Point mutations in a nanobody against a PIN family toxin

The target was the PIN family toxin component of a toxin-antitoxin system from a Caldilineaceae bacterium.

Target sequence: MRITLDTNQFLRALMRPPELATFIMSWQAQHFRVVCSAPLLEEYELVLKYPKISTLIYPELRRLFLTQLSHEMELVILPKIAPICRDPDDDKVIATAVFGHVDYLATTDEDLRATSVARLLDENGITLTTIDDFLAMLG

Starting nanobody, numbered sequentially along the chain: QVQLVESGGGLVQAEGSLRLSCLVSGDVPRIHAMGWYRQAPGKQREFVARINNDGSTNYADSVRGRFTISKDNSKKTLYLQMGSLQPEDTAVYYCRLMSRRDYWGQGTQVTVSS

Computed backbone of the complex, before any changes:
């Protein structure tokens, strides 16, 4: 299974130590691949520098996740990106999921449930999920 | 272990129909989704259809309205009903079982003649 995390779901995993440990362990066991792109990784790095965010994340879990990400993530090279949503930040995550051929996109963003985006995700076999639902599905 | 065996492929004329089957046998793990993928000569393997554990379905745009994915849990069988077949549908079709691991069948050849 292949999954892309939007930035909010990425942060949620980092703020929930038991869920993060389960996610990292399952990833290390090769139960799934995490698919990213350069624009998405830049957004992850930016939000981790916010003072509010950096105080909510356990330093050791941050280190473990970033180490796992740097060694084990699958990088997709995005072609020219046409606007897909009104929110440009959503365009990068959708493009990462579509061109990365993912099975799941972890997000709670309501704009991704708009008819045109929902159809694009469906035709590419991409199921919207959350990190919590994805972890529950792993069992 | 888990075994996936596809059947129902073959040669068919354009506008014809085929029904593919994928029998799941062995120590079947917890299933999250099952799907069909295809690979034409010289191309990358592409998504065709998926059925999720909640019964919801996804289709590639190229097959939407022509193909129907379904499953029979009592027979441990996944189906792909293919209608209005075109030469562009010619490929090896693979069954996928999505669990904690991915399991793949060996594939079945579908050839659509003009």
């Amino acid at each position: 299974m292949r999954i892309t995390l939007d930035t909010n779901q990425f942060l949620r995993a980092l703020m929930r130590p038991p869920e993060l440990a389960t996610f990292i362990m399952s990833w290390q066991a090769q139960h799934f691949r995490v698919v990213c792109s350069a624009p998405l990784l830049e957004e992850y790095e930016l939000v981790l520098k916010y003072p509010k965010i950096s105080t909510l994340i356990y330093p050791e879990l941050r280190r473990l996740f970033l180490t796992q990400l740097s060694h084990e993530m699958e990088l997709v090279i995005l072609p020219k990106i046409a606007p897909i949503c009104r929110d440009p930040d959503d365009d990068k995550v959708i493009a990462t999921a579509v061109f990365g051929h993912v099975d799941y996109l972890a997000t709670t963003d309501e704009d991704l449930r708009a008819t045109s985006v929902a159809r694009l995700l469906d035709e590419n076999g991409i199921t919207l999920t959350t990190i919590d639902d994805f972890l529950a599905m792993l069992g | 272990q888990v075994q996936l065996v596809e059947s129902g492929g073959g040669l068919v004329q354009a506008e014809g129909s085929l029904r593919l089957s994928c029998l799941v046998s062995g120590d079947v793990p917890r299933i999250h989704a099952m799907g069909w993928y295809r690979q034409a000569p010289g191309k990358q393997r592409e998504f065709v259809a998926r059925i999720n554990n909640d019964g919801s379905t996804n289709y590639a745009d190229s097959v939407r309205g022509r193909f129907t994915i379904s499953k029979d849990n009592s027979k441990k069988t996944l189906y792909l009903q293919m209608g209005s077949l075109q030469p562009e549908d010619t490929a090896v079709y693979y069954c996928r079982l999505m669990s904690r691991r991915d399991y793949w069948g060996q594939g079945t050849q579908v050839t659509v003649s003009s």

All structures and binding changes here were predicted by computation, not measured.

1. The first mutation was N to Q at position 52, in CDR2, where the asparagine had no consistent contact with the target. Next to the starting design, this mutant was predicted to bind better. Q52 hydrogen bonded to target Y104 and T127, probably because the extra methylene brought its amide within reach. Other contacts shifted too: binder N58, for example, gained a hydrogen bond to target T127 but stopped packing against D122. Q52 became part of the parent sequence.

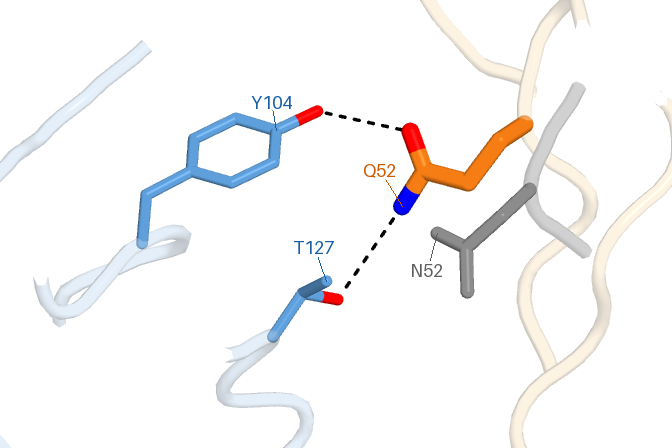
N to Q at position 52, with the old side chain in gray, the new one in orange, and target Y104 and T127 in blue. Throughout, dashed lines are the polar contacts of just the one model drawn; the text follows the consensus of the predictions, so the two can differ.

2. Next came N to D at position 58, whose CDR2 asparagine hydrogen bonded to target D122 and T127. Relative to the parent sequence, predicted affinity was sharply lowered, and no reliable bound structure emerged. Aspartate lacks the amide's hydrogen bond donor and would put a negative charge beside D122, so repulsion was a likely cause.

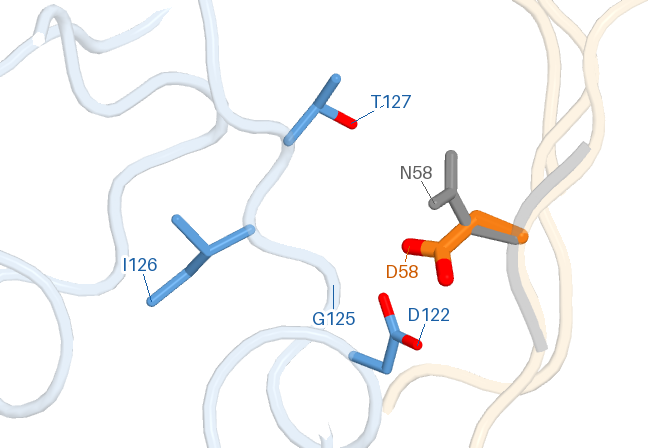
N to D at position 58, overlaid on the parent pose with target D122, G125, I126 and T127.

3. R to Y at position 50 replaced a CDR2 arginine that formed a salt bridge with target D103 and hydrogen bonded to T127 and the backbones of D103 and G125. Once this mutation was made, the modelled interaction was severely undermined. The nanobody could not be placed with confidence, presumably because tyrosine supplied neither the charge nor the multiple donors of arginine.

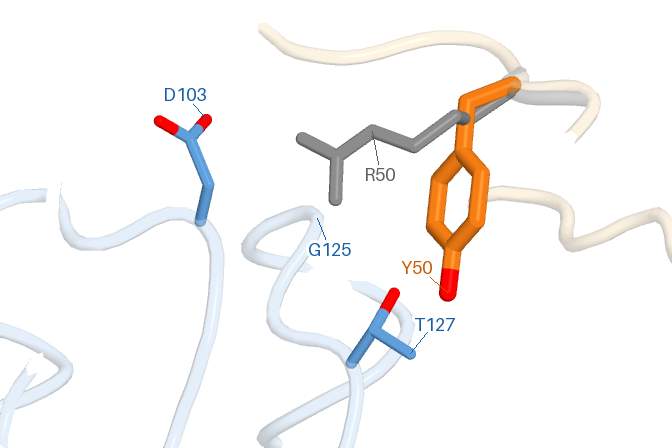
R to Y at position 50, overlaid on the parent pose with target D103, G125 and T127.

4. S to I at position 99 changed a CDR3 serine that only grazed target M1 and H31. This mutant was predicted to bind far more loosely and gave no dependable pose. The serine's sparse contacts did not explain that, though a bulky, branched residue may have disturbed the loop's shape.

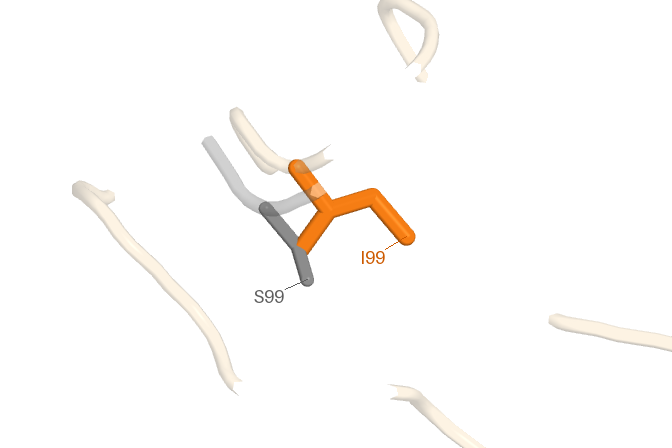
S to I at position 99, with no target residue near enough to draw.

5. The same lightly contacting serine was then changed from S to D at position 99. Predicted affinity went down. D99 only brushed target M1, and binder N58 lost its hydrogen bond to T127. Binder D61 and D102 now sat near target E123 and D103 respectively, so the cost may have come indirectly from these like-charge pairs. S99 stayed.

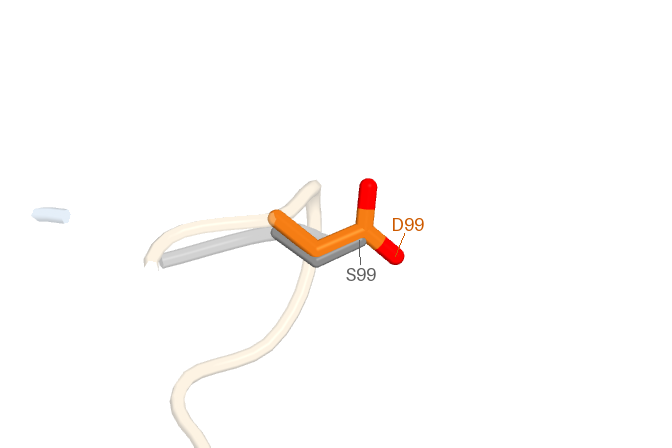
S to D at position 99, with no target residue in drawing range.

6. N to I at position 58 exchanged the amide that hydrogen bonded to target D122 and T127 for a branched hydrocarbon. Compared with the parent sequence, the mutant was computed to bind better. I58 packed against target D122 and G125, and binder S62 gained a backbone hydrogen bond with E123, although binder Q52 lost its bond to T127. A snug fit apparently outweighed the lost polar contacts. I58 was carried forward alongside Q52.

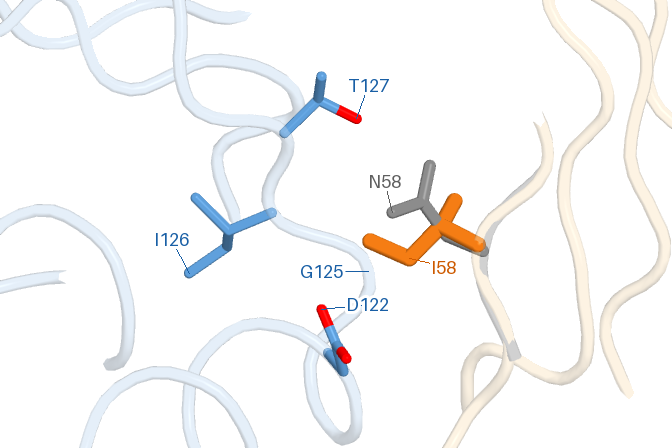
N to I at position 58, beside target D122, G125, I126 and T127.

7. R to G at position 100 removed a CDR3 side chain that rested against target H31. Expected affinity was lowered relative to the parent sequence. Glycine made only glancing contact with target M1, Q30, H31 and F32. The lost packing was the simplest explanation, perhaps compounded by a more flexible loop.

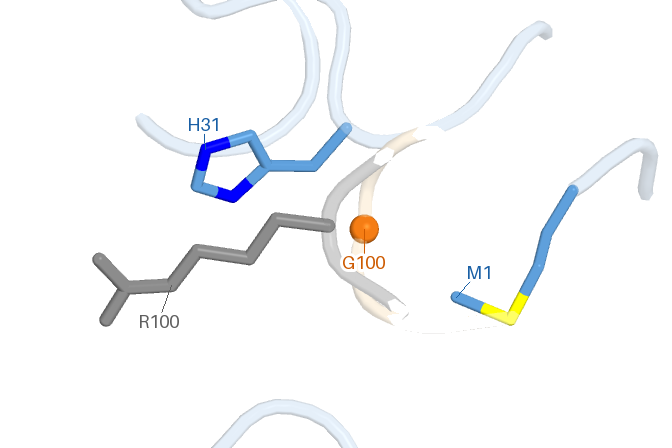
R to G at position 100, with target M1 and H31.

8. I to F at position 58 put an aromatic ring where isoleucine lay against target D122 and G125. With this mutation, the predicted interaction was greatly weakened. F58 packed against target T127 instead, while binder A60 lost its packing and D61 its backbone hydrogen bond with target E123. The ring was probably too large for the original spot and displaced the adjoining framework.

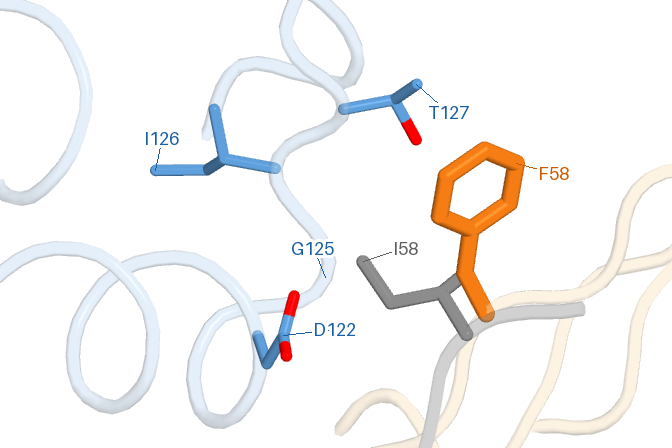
I to F at position 58, near target D122, G125, I126 and T127.

9. I to E at position 58 brought an acid to that same contact with target D122 and G125. Modelled binding was much looser, with no trustworthy arrangement of the complex. As with aspartate earlier, a carboxylate facing D122 probably met repulsion, and the isoleucine's packing was given up as well.

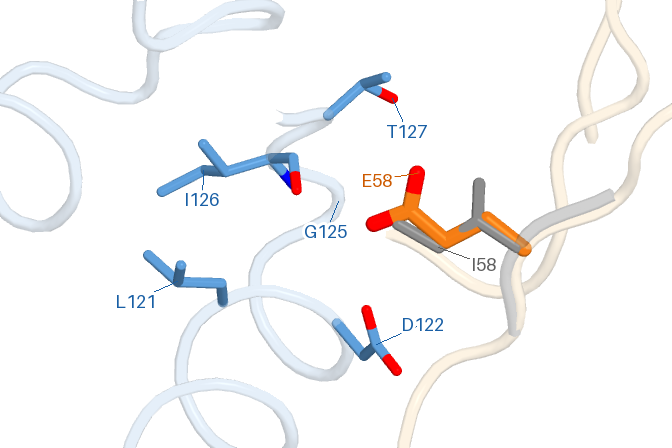
I to E at position 58, overlaid on the parent pose with target L121, D122, G125, I126 and T127.

10. H to Y at position 32 altered CDR1, where histidine packed against target M1, M137 and L138 and hydrogen bonded to the M137 backbone. Predicted affinity stayed about the same. Y32 held no stable target contact, but binder I31 now packed against target A136 and M137, and binder Q52 against T127, while some framework contacts with target E123 and N124 disappeared. Gains and losses seemed to cancel, and the parent sequence kept H32.

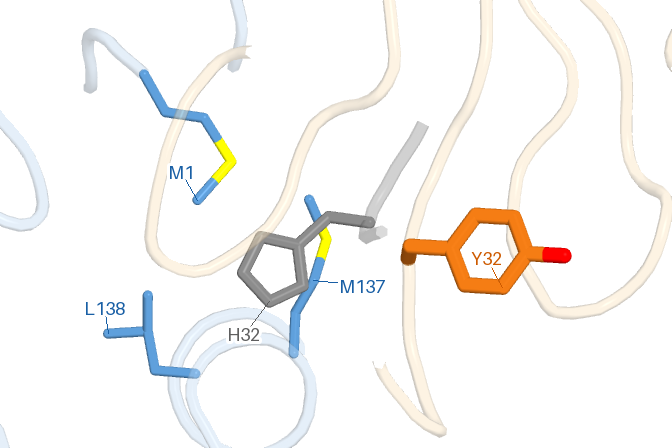
H to Y at position 32, with target M1, M137 and L138.

11. R to Y at position 96 replaced the CDR3 arginine that formed a salt bridge with target D103. Next to the parent sequence, this mutant was predicted to bind far worse. No convincing complex was found, suggesting that a neutral ring could not stand in for the positive charge facing D103.

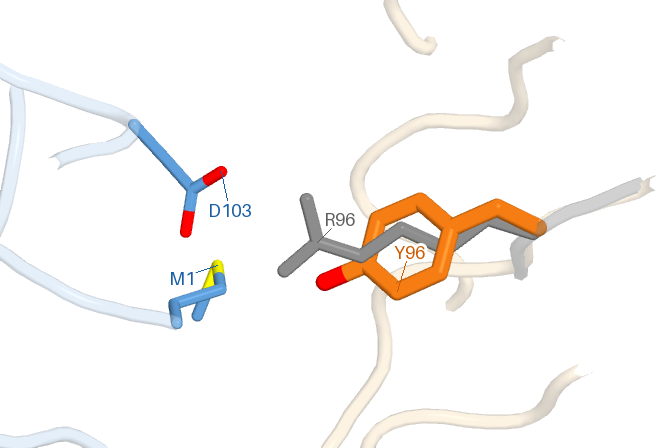
R to Y at position 96, overlaid on the parent pose with target M1 and D103.

12. Also in CDR3, D to M at position 102 changed a residue that hydrogen bonded to the backbone of target M1. Computed affinity was much lower than for the parent sequence, and the binding geometry became uncertain. Methionine is a poor hydrogen bond acceptor, so it probably could not hold the start of the target chain as aspartate had.

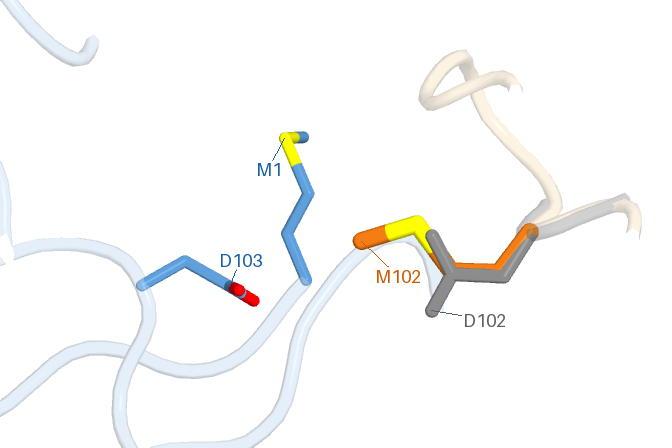
D to M at position 102, overlaid on the parent pose with target M1 and D103.

13. H to V at position 32 returned to the histidine that touched target M1, M137 and L138 and bonded to the M137 backbone. Once valine was in place, the predicted interaction was strengthened. V32 gave up the hydrogen bond but packed against all three residues plus target Y104. Binder R30 gained a hydrogen bond to the target's A136 backbone and packing against G139, and binder R100 bonded to the L138 backbone. A compact nonpolar group likely suited this hydrophobic patch and let the surrounding loops settle closer. V32 joined Q52 and I58 in the parent sequence.

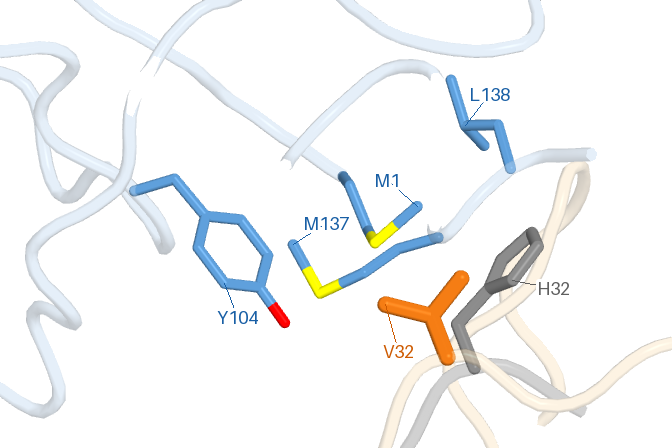
H to V at position 32, among target M1, Y104, M137 and L138.

14. Y to F at position 59 removed the hydroxyl from a CDR2 tyrosine that scarcely reached target D122. The mutant was expected to bind about as tightly as the parent sequence. F59 only skimmed target D122 and E123, so the hydroxyl seemed to matter little. The mutation was not kept.

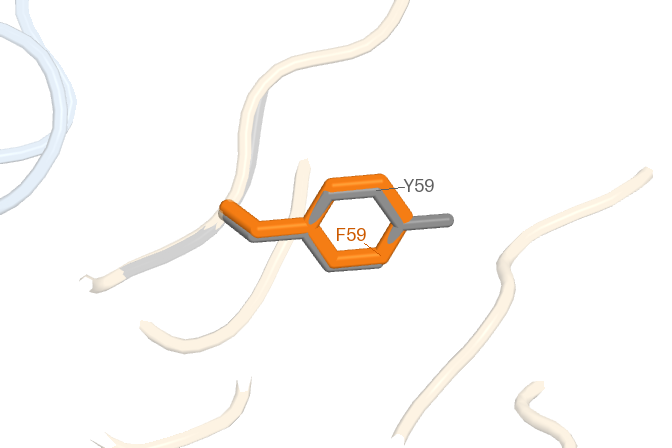
Y to F at position 59, with no target residue close enough to show.

15. R to Q at position 96 put a neutral amide in place of the arginine paired with target D103. Predicted affinity went down steeply, and no reliable pose remained. Since both glutamine and tyrosine can hydrogen bond, polarity alone appeared insufficient here without arginine's charge and reach.

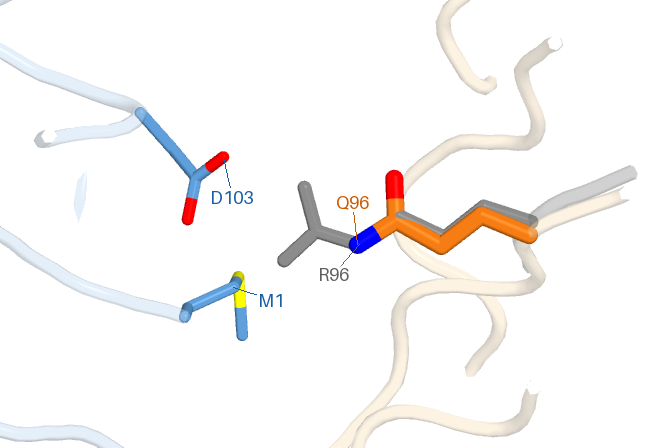
R to Q at position 96, overlaid on the parent pose with target M1 and D103.

16. I to L at position 58 swapped the residue lying against target D122 and G125 for its isomer. Compared with the parent sequence, modelled binding was far worse. L58 contacted target Q30 and H31 instead, implying a different binding pose, and binder F47, Q52 and A60 lost their packing against target N124, Y104 and E123 respectively. Hydrophobicity alone evidently did not suffice, and isoleucine's branching near the backbone may have provided the fit.

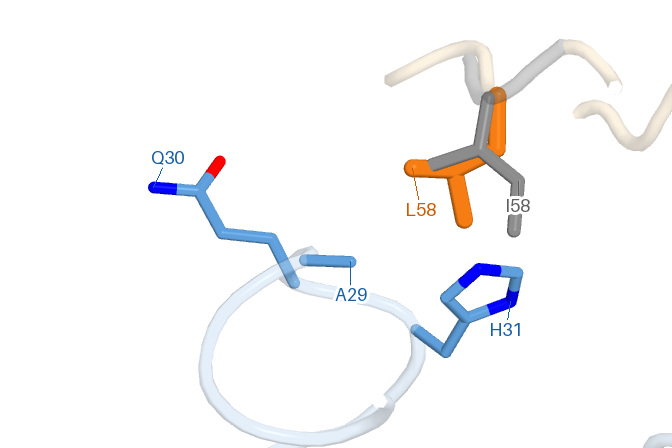
I to L at position 58, with the parent overlaid on the mutant's pose beside target A29, Q30 and H31.

17. V to N at position 32 placed an amide where valine packed against target M1, Y104, M137 and L138. Relative to the parent sequence, predicted affinity was greatly lowered, and the complex could not be modelled with confidence. Burying a small, strongly polar group in this patch probably cost hydration without giving enough packing in return.

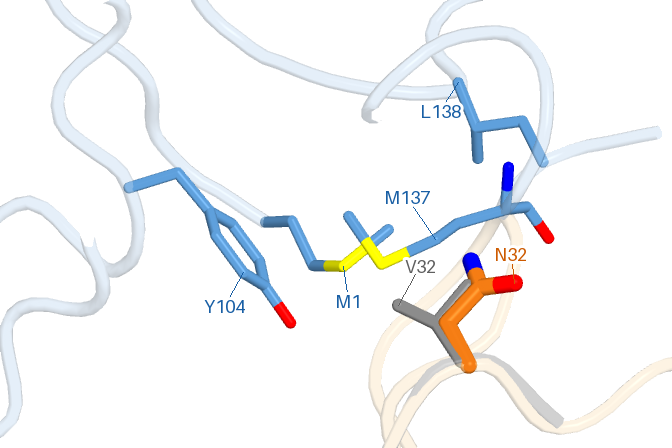
V to N at position 32, overlaid on the parent pose with target M1, Y104, M137 and L138.

The best design was mutant 13, which combined H to V at position 32, N to Q at position 52 and N to I at position 58. It had a confidently modelled interface and was predicted to bind far better than the starting nanobody.

Final sequence: QVQLVESGGGLVQAEGSLRLSCLVSGDVPRIVAMGWYRQAPGKQREFVARIQNDGSTIYADSVRGRFTISKDNSKKTLYLQMGSLQPEDTAVYYCRLMSRRDYWGQGTQVTVSS

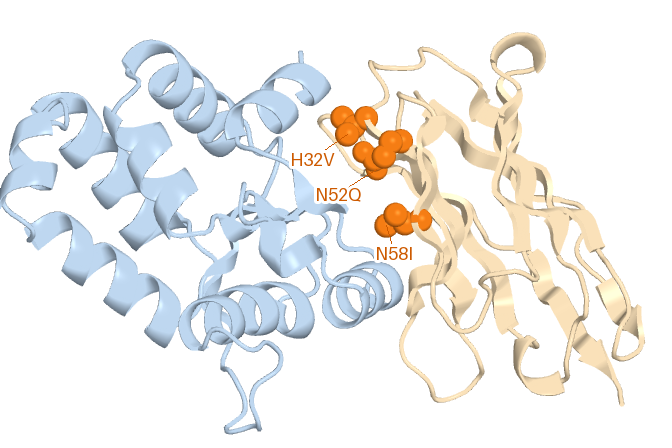
The whole final complex, with the target pale blue, the binder pale orange, and side chains that differ from the start as orange spheres.

Overall, the predictions favored a binder with arginines at 50 and 96 to pair with target D103, and aspartate at 102 to hold the target's M1 backbone. Around those anchors they favored compact valine at 32 for the target's M1, Y104, M137 and L138 patch, glutamine at 52 to reach Y104, and isoleucine at 58 against D122 and G125. Arginine at 100, resting on target H31, and serine at 99 were also worth keeping. Binder R30, F47, A60, D61, R64 and M98 made contacts too, but were never mutated, so their importance went untested.

The predictions disfavored neutral replacements for the charged anchors, acids facing target D122, asparagine in the hydrophobic patch, isoleucine or aspartate at 99, and glycine at 100. They also favored a specific shape over general hydrophobicity: tyrosine at 32 brought no gain, and neither phenylalanine nor leucine could replace isoleucine at 58.